Interviewer: The target is an AlpA family phage regulatory protein from Gammaproteobacteria: MLHCSGQCERLVREADRRAITGVTRTLWWKMEREGLAPKRVRLSIHCVAWRLSDLLWWIEQRKAA

The starting antibody Fv is: VH: QVQLVQSGAEVKKPGSSVKVSCKASGGTSRYSAYSWVRQAPGQGLEWMGWILLASGTTNYAQKFQGRVIITADESSNTAYMELNSLKSEDTAVYYCAKDSTKSSIFGGRTRYTLEFIWGQGTMVTVSS VL: DIVLTQTPLSLPVSLGDQASISCRSSQSLDDGLGIINLHWYLQKPGQSPKLLIYKVSNRASGVPDRFSGSGSGTDFTLKISRVEAEDLGVYFCSQLLGFKSITFGAGTKLELK

Modelled complex:
């Protein structure tokens, strides 16, 4: 079994995305359409996710001040 | 604390490419972005693009889309900017810049401040 | 792209004067959560830019309290209450709206009369 060095990207589905970001689905998807949030990754025609590292960077930009 | 050290000045001919490196030293956050910004002699600042270090996600300014390639090596904390099909108008100082958010304890509470650190700049001269 | 318009482009002062620099954006910089990533940088001759004010009004580490930033919506202001010689140089505003492009104002040169 291959082992990642702890730097592997993780894909995060909607429920976990909401828990991590604290932003409602409606507002988040509006922000995505307007370029205000990290872009989704399509896993299939009906399945989307977000890169965890993109979400964490986005969150870091909210923390200051 | 964090310093950005860029590769040295370059003289290039029109039509060629240049690749500038930017190495971060000191403790750096995995969740940061490197931006590349250029400044032609006597002119203002022009953002070229950014890369998120951990994911490799890039965003390029429309003006440079198709000519610029920004990459990063997370293991060495180094970002790279390659600009292709150089013209005399590309003569400029090229800066890398890195964001980070610092935390500190003040009155028993965590306090966050933004740092935005610039490299020393790399002069790229494009002449025939 | 979001355009940042700085005025004035050149601001001659005497040491000890108050200085005021305006940055106006072509659209609101509110990211939908009330966060405004409007920043100010100072570039001294021969040097890289340095962060001065972030998120409209927060001073960066080591920045003296004679520097203040304010604004909302599309209009933002940097003020220096008493200009000192070390404050001379070119001031830039910048913006980052959400996950989009960064843009800069054209710069304001603060210089002695």
């Amino acid at each position: 079994m291959l082992h990642c060095s702890g730097q592997c990207e993780r894909l995060v589905r909607e429920a976990d995305r909401r828990a991590i970001t604290g932003v409602t689905r409606t507002l988040w998807w509006k922000m995505e359409r307007e370029g205000l949030a990290p872009k989704r990754v399509r896993l299939s025609i009906h399945c989307v996710a977000w890169r965890l590292s993109d979400l964490l960077w986005w969150i870091e930009q909210r923390k200051a001040a | 604390q964090v310093q950005l050290v860029q590769s040295g000045a370059e003289v290039k001919k029109p039509g060629s490419s240049v690749k500038v490196s930017c190495k971060a030293s000191g403790g750096t956050s995995r969740y940061s972005a490197y931006s590349w910004v250029r400044q032609a002699p006597g002119q203002g600042l022009e953002w070229m693009g950014w890369i998120l270090l951990a994911s490799g996600t890039t965003n390029y300014a429309q003006k440079f889309q198709g000519r610029v390639i920004i990459t990063a090596d997370e293991s060495s904390n180094t970002a790279y900017m390659e600009l292709n099909s150089l013209k005399s108008e590309d003569t400029a100082v090229y800066y890398c810049a890195k964001d980070s958010t610092k935390s500190s304890i003040f009155g028993g509470r965590t306090r966050y401040t933004l740092e935005f650190i610039w490299g020393q700049g790399t002069m790229v001269t494009v002449s025939s | 792209d979001i355009v940042l318009t700085q005025t004035p482009l050149s601001l001659p002062v005497s040491l000890g004067d108050q200085a005021s620099i305006s940055c106006r954006s072509s659209q609101s910089l509110d990211d939908g959560l009330g966060i405004i990533n409007l920043h100010w940088y100072l570039q001294k001759p021969g040097q890289s830019p340095k962060l001065l004010i972030y998120k409209v009004s927060n001073r960066a580490s080591g920045v003296p309290d004679r520097f203040s930033g304010s604004g909302s919506g599309t209009d933002f202001t940097l003020k220096i209450s008493r200009v000192e010689a070390e404050d001379l140089g070119v001031y830039f505003c910048s913006q980052l709206l959400g996950f989009k492009s960064i843009t800069f104002g054209a710069g304001t040169k603060l210089e002695l009369k």

Where does it sit?

Designer: On a helical stretch from S53 to K63, the tail after it, and the region around G35. Numbering is sequential along each chain. Antibody residues are marked heavy or light, and the rest are the target's. All structures and effects come from prediction and may not reflect real binding.

Interviewer: How do heavy L52->I, S55->R and T57->Y, with light G98->L, affect the bound state?

Designer: It is predicted to be destabilised, with no reliable pose. Heavy S55 and T57 hydrogen-bond to D54 in the parent. Bulkier replacements may not fit there, though no single mutation can be blamed.

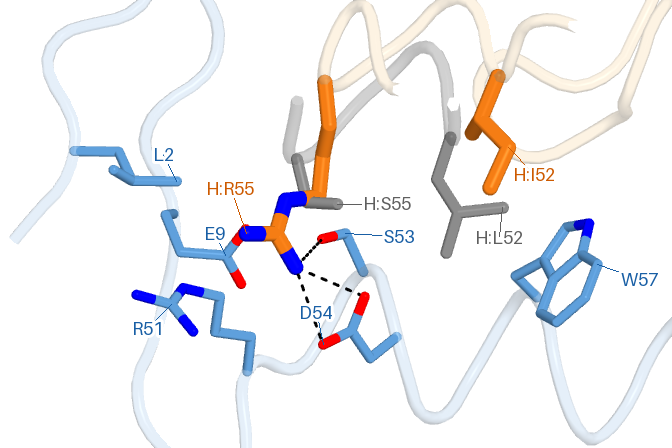
Heavy S55->R and L52->I near S53, D54 and W57, with old side chains gray, new ones orange and target residues blue. The close-ups each come from a single predicted structure, whose polar contacts are dashed; only those that persist from model to model count as bonds in the text.

Interviewer: Does light I35->L help or hurt?

Designer: It helps in the prediction, and this becomes the parent. Both isomers lie against R62, while light K100 loses its hold on E34 and G35. The contacts don't explain the gain.

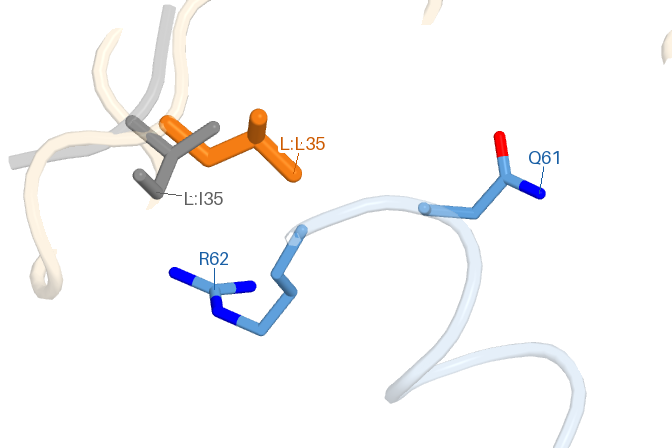
Light I35->L beside Q61 and R62.

Interviewer: Should light D31->N go into affinity maturation?

Designer: No, it seems to undermine predicted binding severely. This CDR-L1 aspartate forms a salt bridge with R62. Asparagine has a similar shape without the charge, and no convincing pose remains, so the charge probably matters.

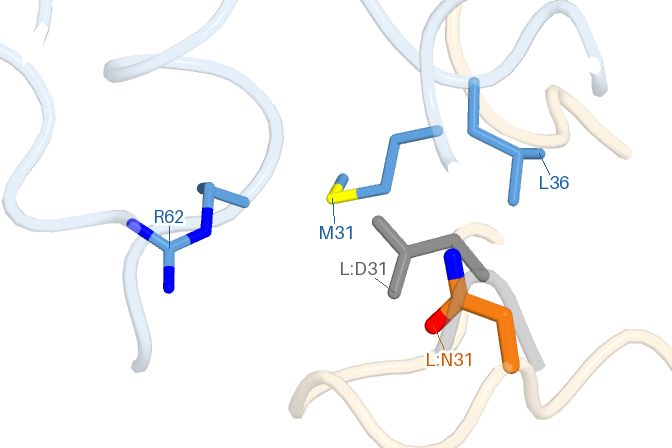
Light D31->N with M31, L36 and R62.

Interviewer: What do heavy L52->I and light K100->R do to the bound state?

Designer: It is computed to be essentially unaltered, so the parent stays. The isoleucine keeps W57 and adds D54, and the arginine reaches G35 and hydrogen-bonds to the E34 backbone. Heavy W50, however, leaves W57.

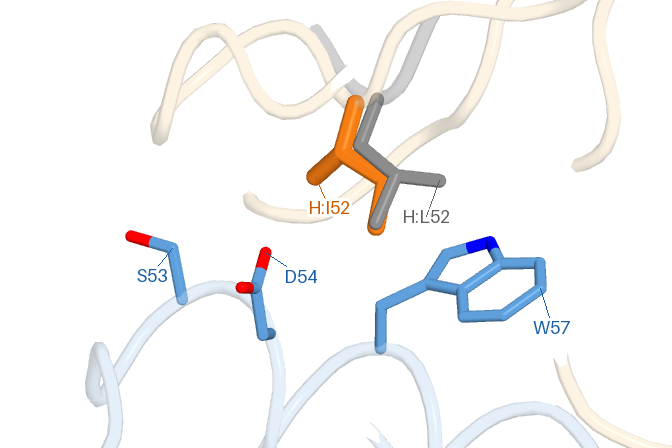
Heavy L52->I with S53, D54 and W57.

Interviewer: Do heavy D99->I and T101->I, with light L35->V and K55->R, help or hurt?

Designer: They are predicted to hurt badly, leaving the pose uncertain. Isoleucines cannot make the side-chain hydrogen bonds from heavy D99 to Q61 and heavy T101 to E60. The light mutations also alter residues touching R62 and the backbone of Q61 and A64, so the cause is unresolved.

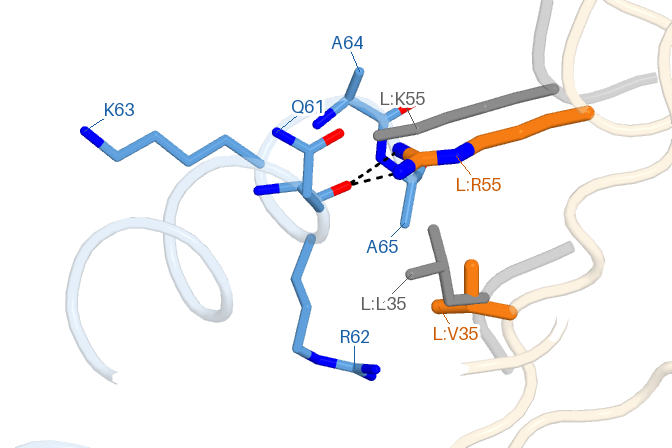
Light K55->R and L35->V along Q61 to A65.

Interviewer: Should heavy T113->R and light N58->M, G98->K and F99->T go forward?

Designer: No, expected binding drops sharply and no dependable pose emerges. Light F99 in CDR-L3 rests on A37, P38 and W57, a surface threonine is probably too small to cover. The other mutations, near G35 and the tail, may contribute.

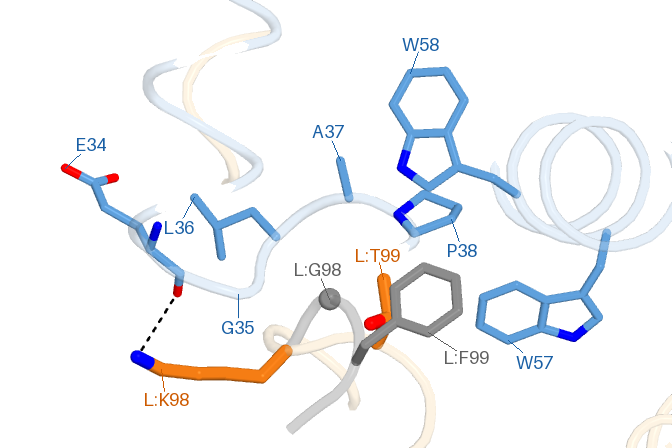
Light F99->T and G98->K near G35, A37, P38 and W57.

Interviewer: How does the bound state respond to heavy Y31->I and T101->V, with light L96->G and K100->R?

Designer: It is stabilised in the model, and all are carried forward. Heavy I31 trades the tyrosine's S53 contact for W57 and E60, keeping L56. Heavy V101 gives up a hydrogen bond to E60 but lies against it and A64. Light G96 leaves W57, heavy D99 now packs there, and light R100 bonds to the E34 backbone. Better nonpolar fit along the helix is plausible, but the credit belongs to the set.

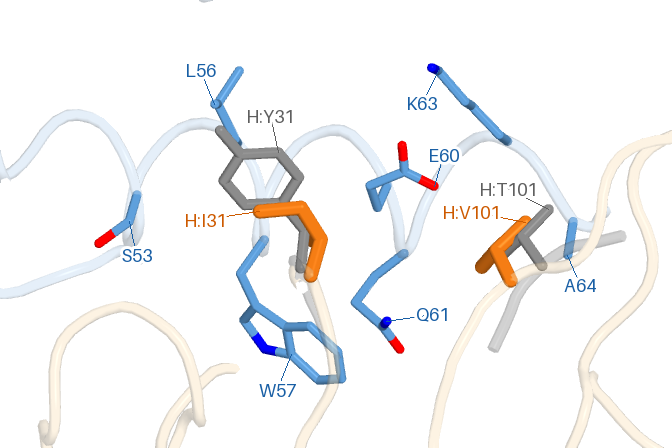
Heavy Y31->I and T101->V near L56, W57, E60 and A64.

Interviewer: Do light G34->R and N58->Y help or hurt?

Designer: They hurt, by the prediction. The tyrosine meets A65, which the asparagine only grazes, but the arginine finds no lasting partner. It may be unwelcome near the positive R62, or CDR-L1 may need glycine's flexibility.

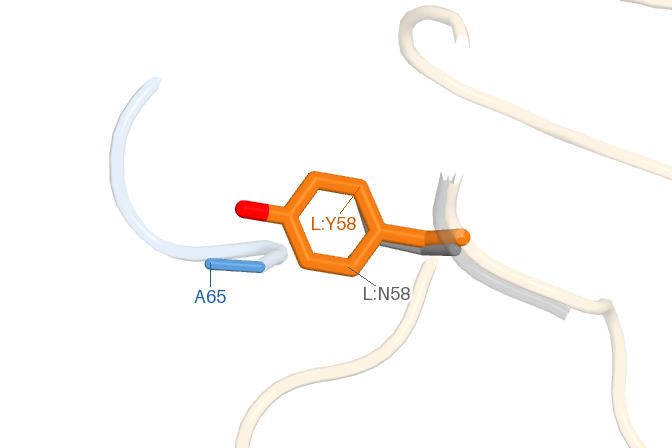
Light N58->Y beside A65.

Interviewer: Should heavy A33->S and Y112->R go into maturation?

Designer: Yes, they seem to boost predicted binding, giving a new parent. Heavy S33 stays on W57. In CDR-H3, the tyrosine lies on K63 and A64, whereas arginine forms a salt bridge with E60 and a backbone hydrogen bond with A65, despite the like charge of nearby K63. Heavy D99 also regains hydrogen bonds to W57 and Q61. The salt bridge is an attractive explanation, but neither mutation is isolated.

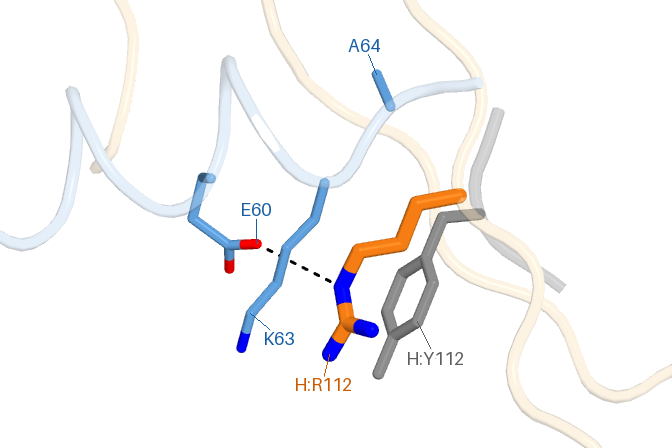
Heavy Y112->R with E60, K63 and A64.

Interviewer: How would you characterise the impact of heavy L52->I and light G32->L?

Designer: The modelled bound state is destabilised. Where glycine just brushes L27, light L32 covers L27, K30, M31 and L36. But light D31 loses M31, heavy I52 loses D54, and heavy D99 loses W57. The added bulk may shift the antibody away from better contacts.

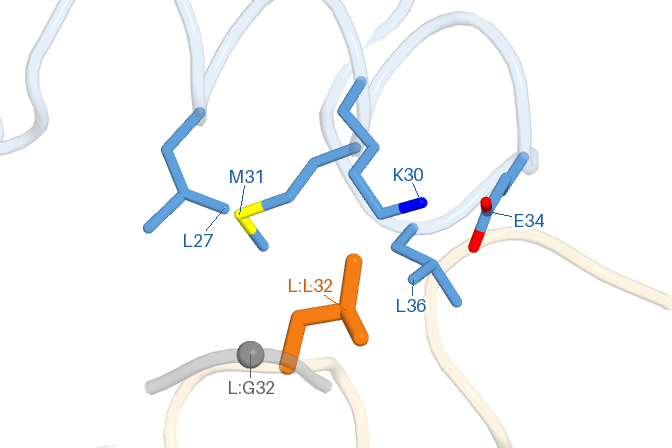
Light G32->L among L27, K30, M31 and L36.

Interviewer: Do heavy I31->V and S32->K, with light L97->M and F99->H, help or hurt?

Designer: The prediction says they hurt greatly, and it gives no trustworthy pose. All these positions touch or border W57. Valine shortens one contact, lysine brings charge, and histidine is more polar than phenylalanine, so together they may spoil the packing around that ring.

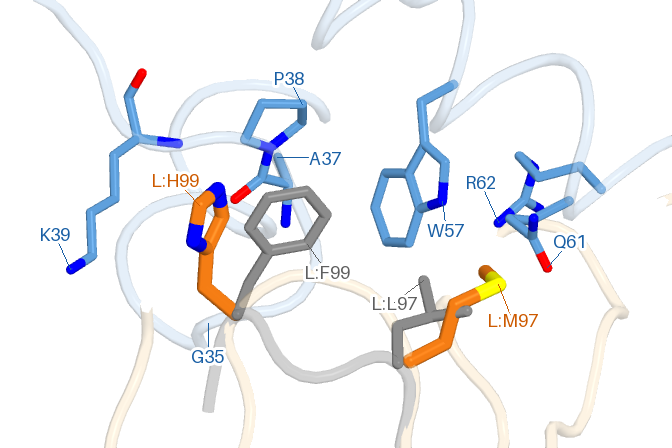
Light F99->H and L97->M near A37, P38, W57 and Q61.

Interviewer: Should heavy L52->I go forward on its own?

Designer: It's optional, as predicted binding seems unaffected, and the parent keeps leucine. Either isomer sits on D54 and W57. That points to light G32->L as the liability when the two are paired.

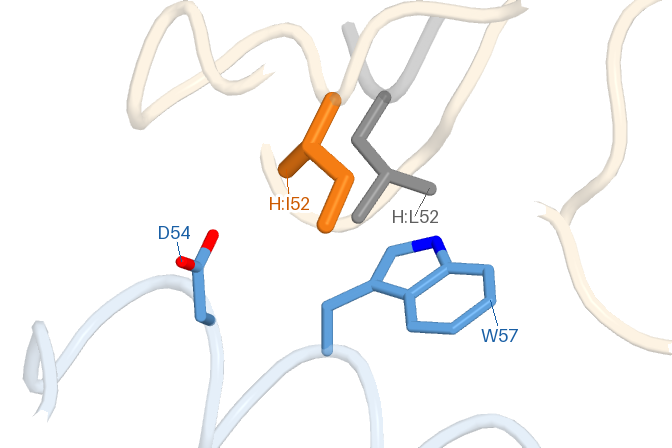
Heavy L52->I against D54 and W57.

Interviewer: What does heavy A54->G do to the bound state?

Designer: It is expected to be about the same, so alanine stays. Either residue only skims S53. Heavy S55 gains a backbone hydrogen bond to S53, without evident benefit.

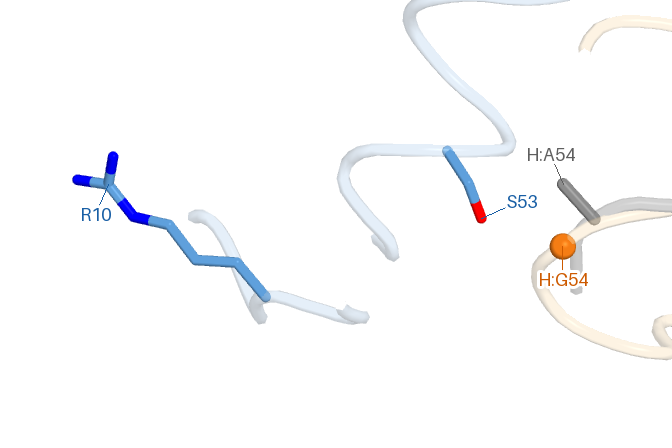
Heavy A54->G near R10 and S53.

Interviewer: Does heavy L52->Y help or hurt?

Designer: It hurts heavily in the model, with no settled pose. Since leucine and isoleucine both fit against D54 and W57, the space beside CDR-H2 is probably too tight for an aromatic ring.

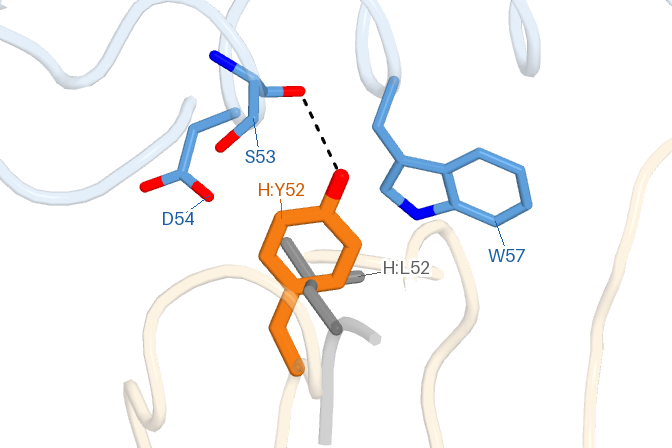
Heavy L52->Y with S53, D54 and W57.

Interviewer: Should heavy S32->I and light D31->M, L33->Y and Y54->I enter maturation?

Designer: No, computed binding is far weaker and the pose is unreliable. Methionine removes the charge facing R62, as asparagine does at that position. The set also enlarges light L33, which nestles among V23, L27, M31 and R62, and removes the light Y54 ring from A64 and A65. Any of these could matter.

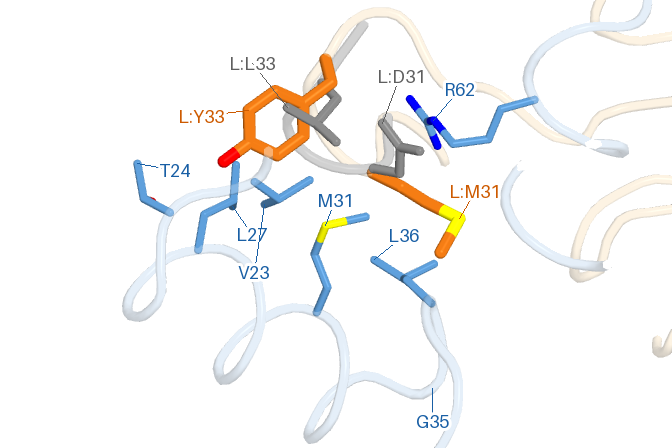
Light L33->Y and D31->M, overlaid on the parent's pose, near V23, L27, M31 and R62.

Interviewer: How do heavy R112->Y and light G32->L affect the bound state?

Designer: It is predicted to be destabilised. The tyrosine keeps K63 but loses the E60 salt bridge and the bond to A65. Light L32 again reaches L27, K30 and L36, and heavy D99 again leaves W57. Since that leucine is already suspect, this doesn't establish the arginine's worth.

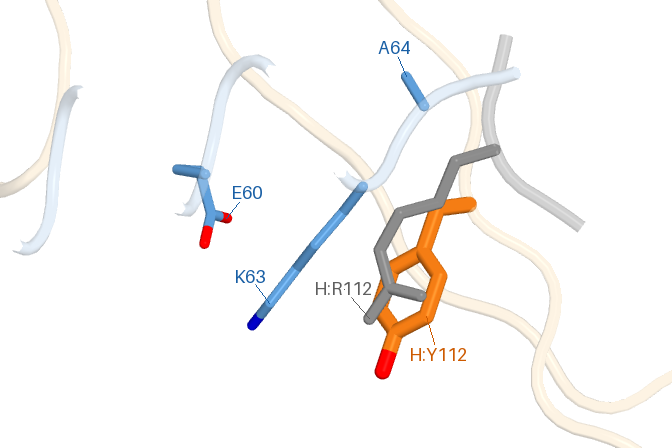
Heavy R112->Y with E60, K63 and A64.

Interviewer: Which design is best overall?

Designer: The one carrying heavy Y31->I, A33->S, T101->V and Y112->R, with light I35->L, L96->G and K100->R. Its predicted binding is far better than the start's, with moderate confidence in the interface. Its sequence is: VH: QVQLVQSGAEVKKPGSSVKVSCKASGGTSRISSYSWVRQAPGQGLEWMGWILLASGTTNYAQKFQGRVIITADESSNTAYMELNSLKSEDTAVYYCAKDSVKSSIFGGRTRRTLEFIWGQGTMVTVSS VL: DIVLTQTPLSLPVSLGDQASISCRSSQSLDDGLGLINLHWYLQKPGQSPKLLIYKVSNRASGVPDRFSGSGSGTDFTLKISRVEAEDLGVYFCSQGLGFRSITFGAGTKLELK

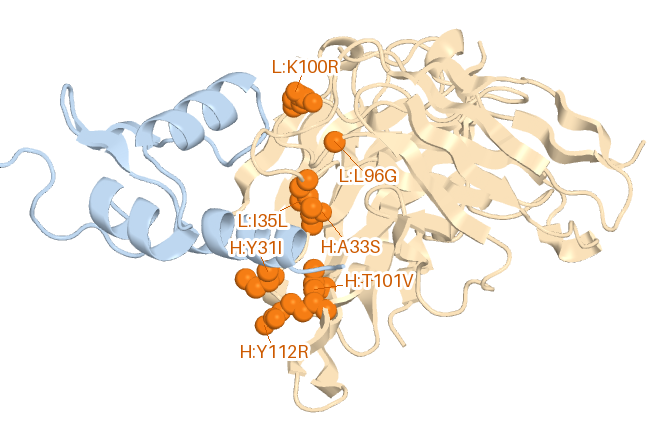
The final complex, with the target pale blue, the antibody pale orange and side chains that differ from the start as orange spheres.

Interviewer: What does this target want from a binder?

Designer: The predictions favor close packing around W57, from aliphatic residues at heavy 31, heavy 52 and light 97, and phenylalanine at light 99. R62 wants a negative partner at light 31, the clearest single-residue lesson, with leucines at light 33 and 35 alongside.

The best design also offers small hydroxyl side chains to D54 at heavy 55 and 57, aspartate to W57 and Q61 at heavy 99, and valine and arginine to E60 at heavy 101 and 112. Light K55 and R100 bond to exposed backbone. These choices are supported only in combination.

The predictions argue against neutralising light D31, putting tyrosine at heavy 52 and, less directly, filling light 32 with leucine or replacing light F99 with something smaller and more polar. Extra contact at the rim is no gain if it loosens the hold on W57.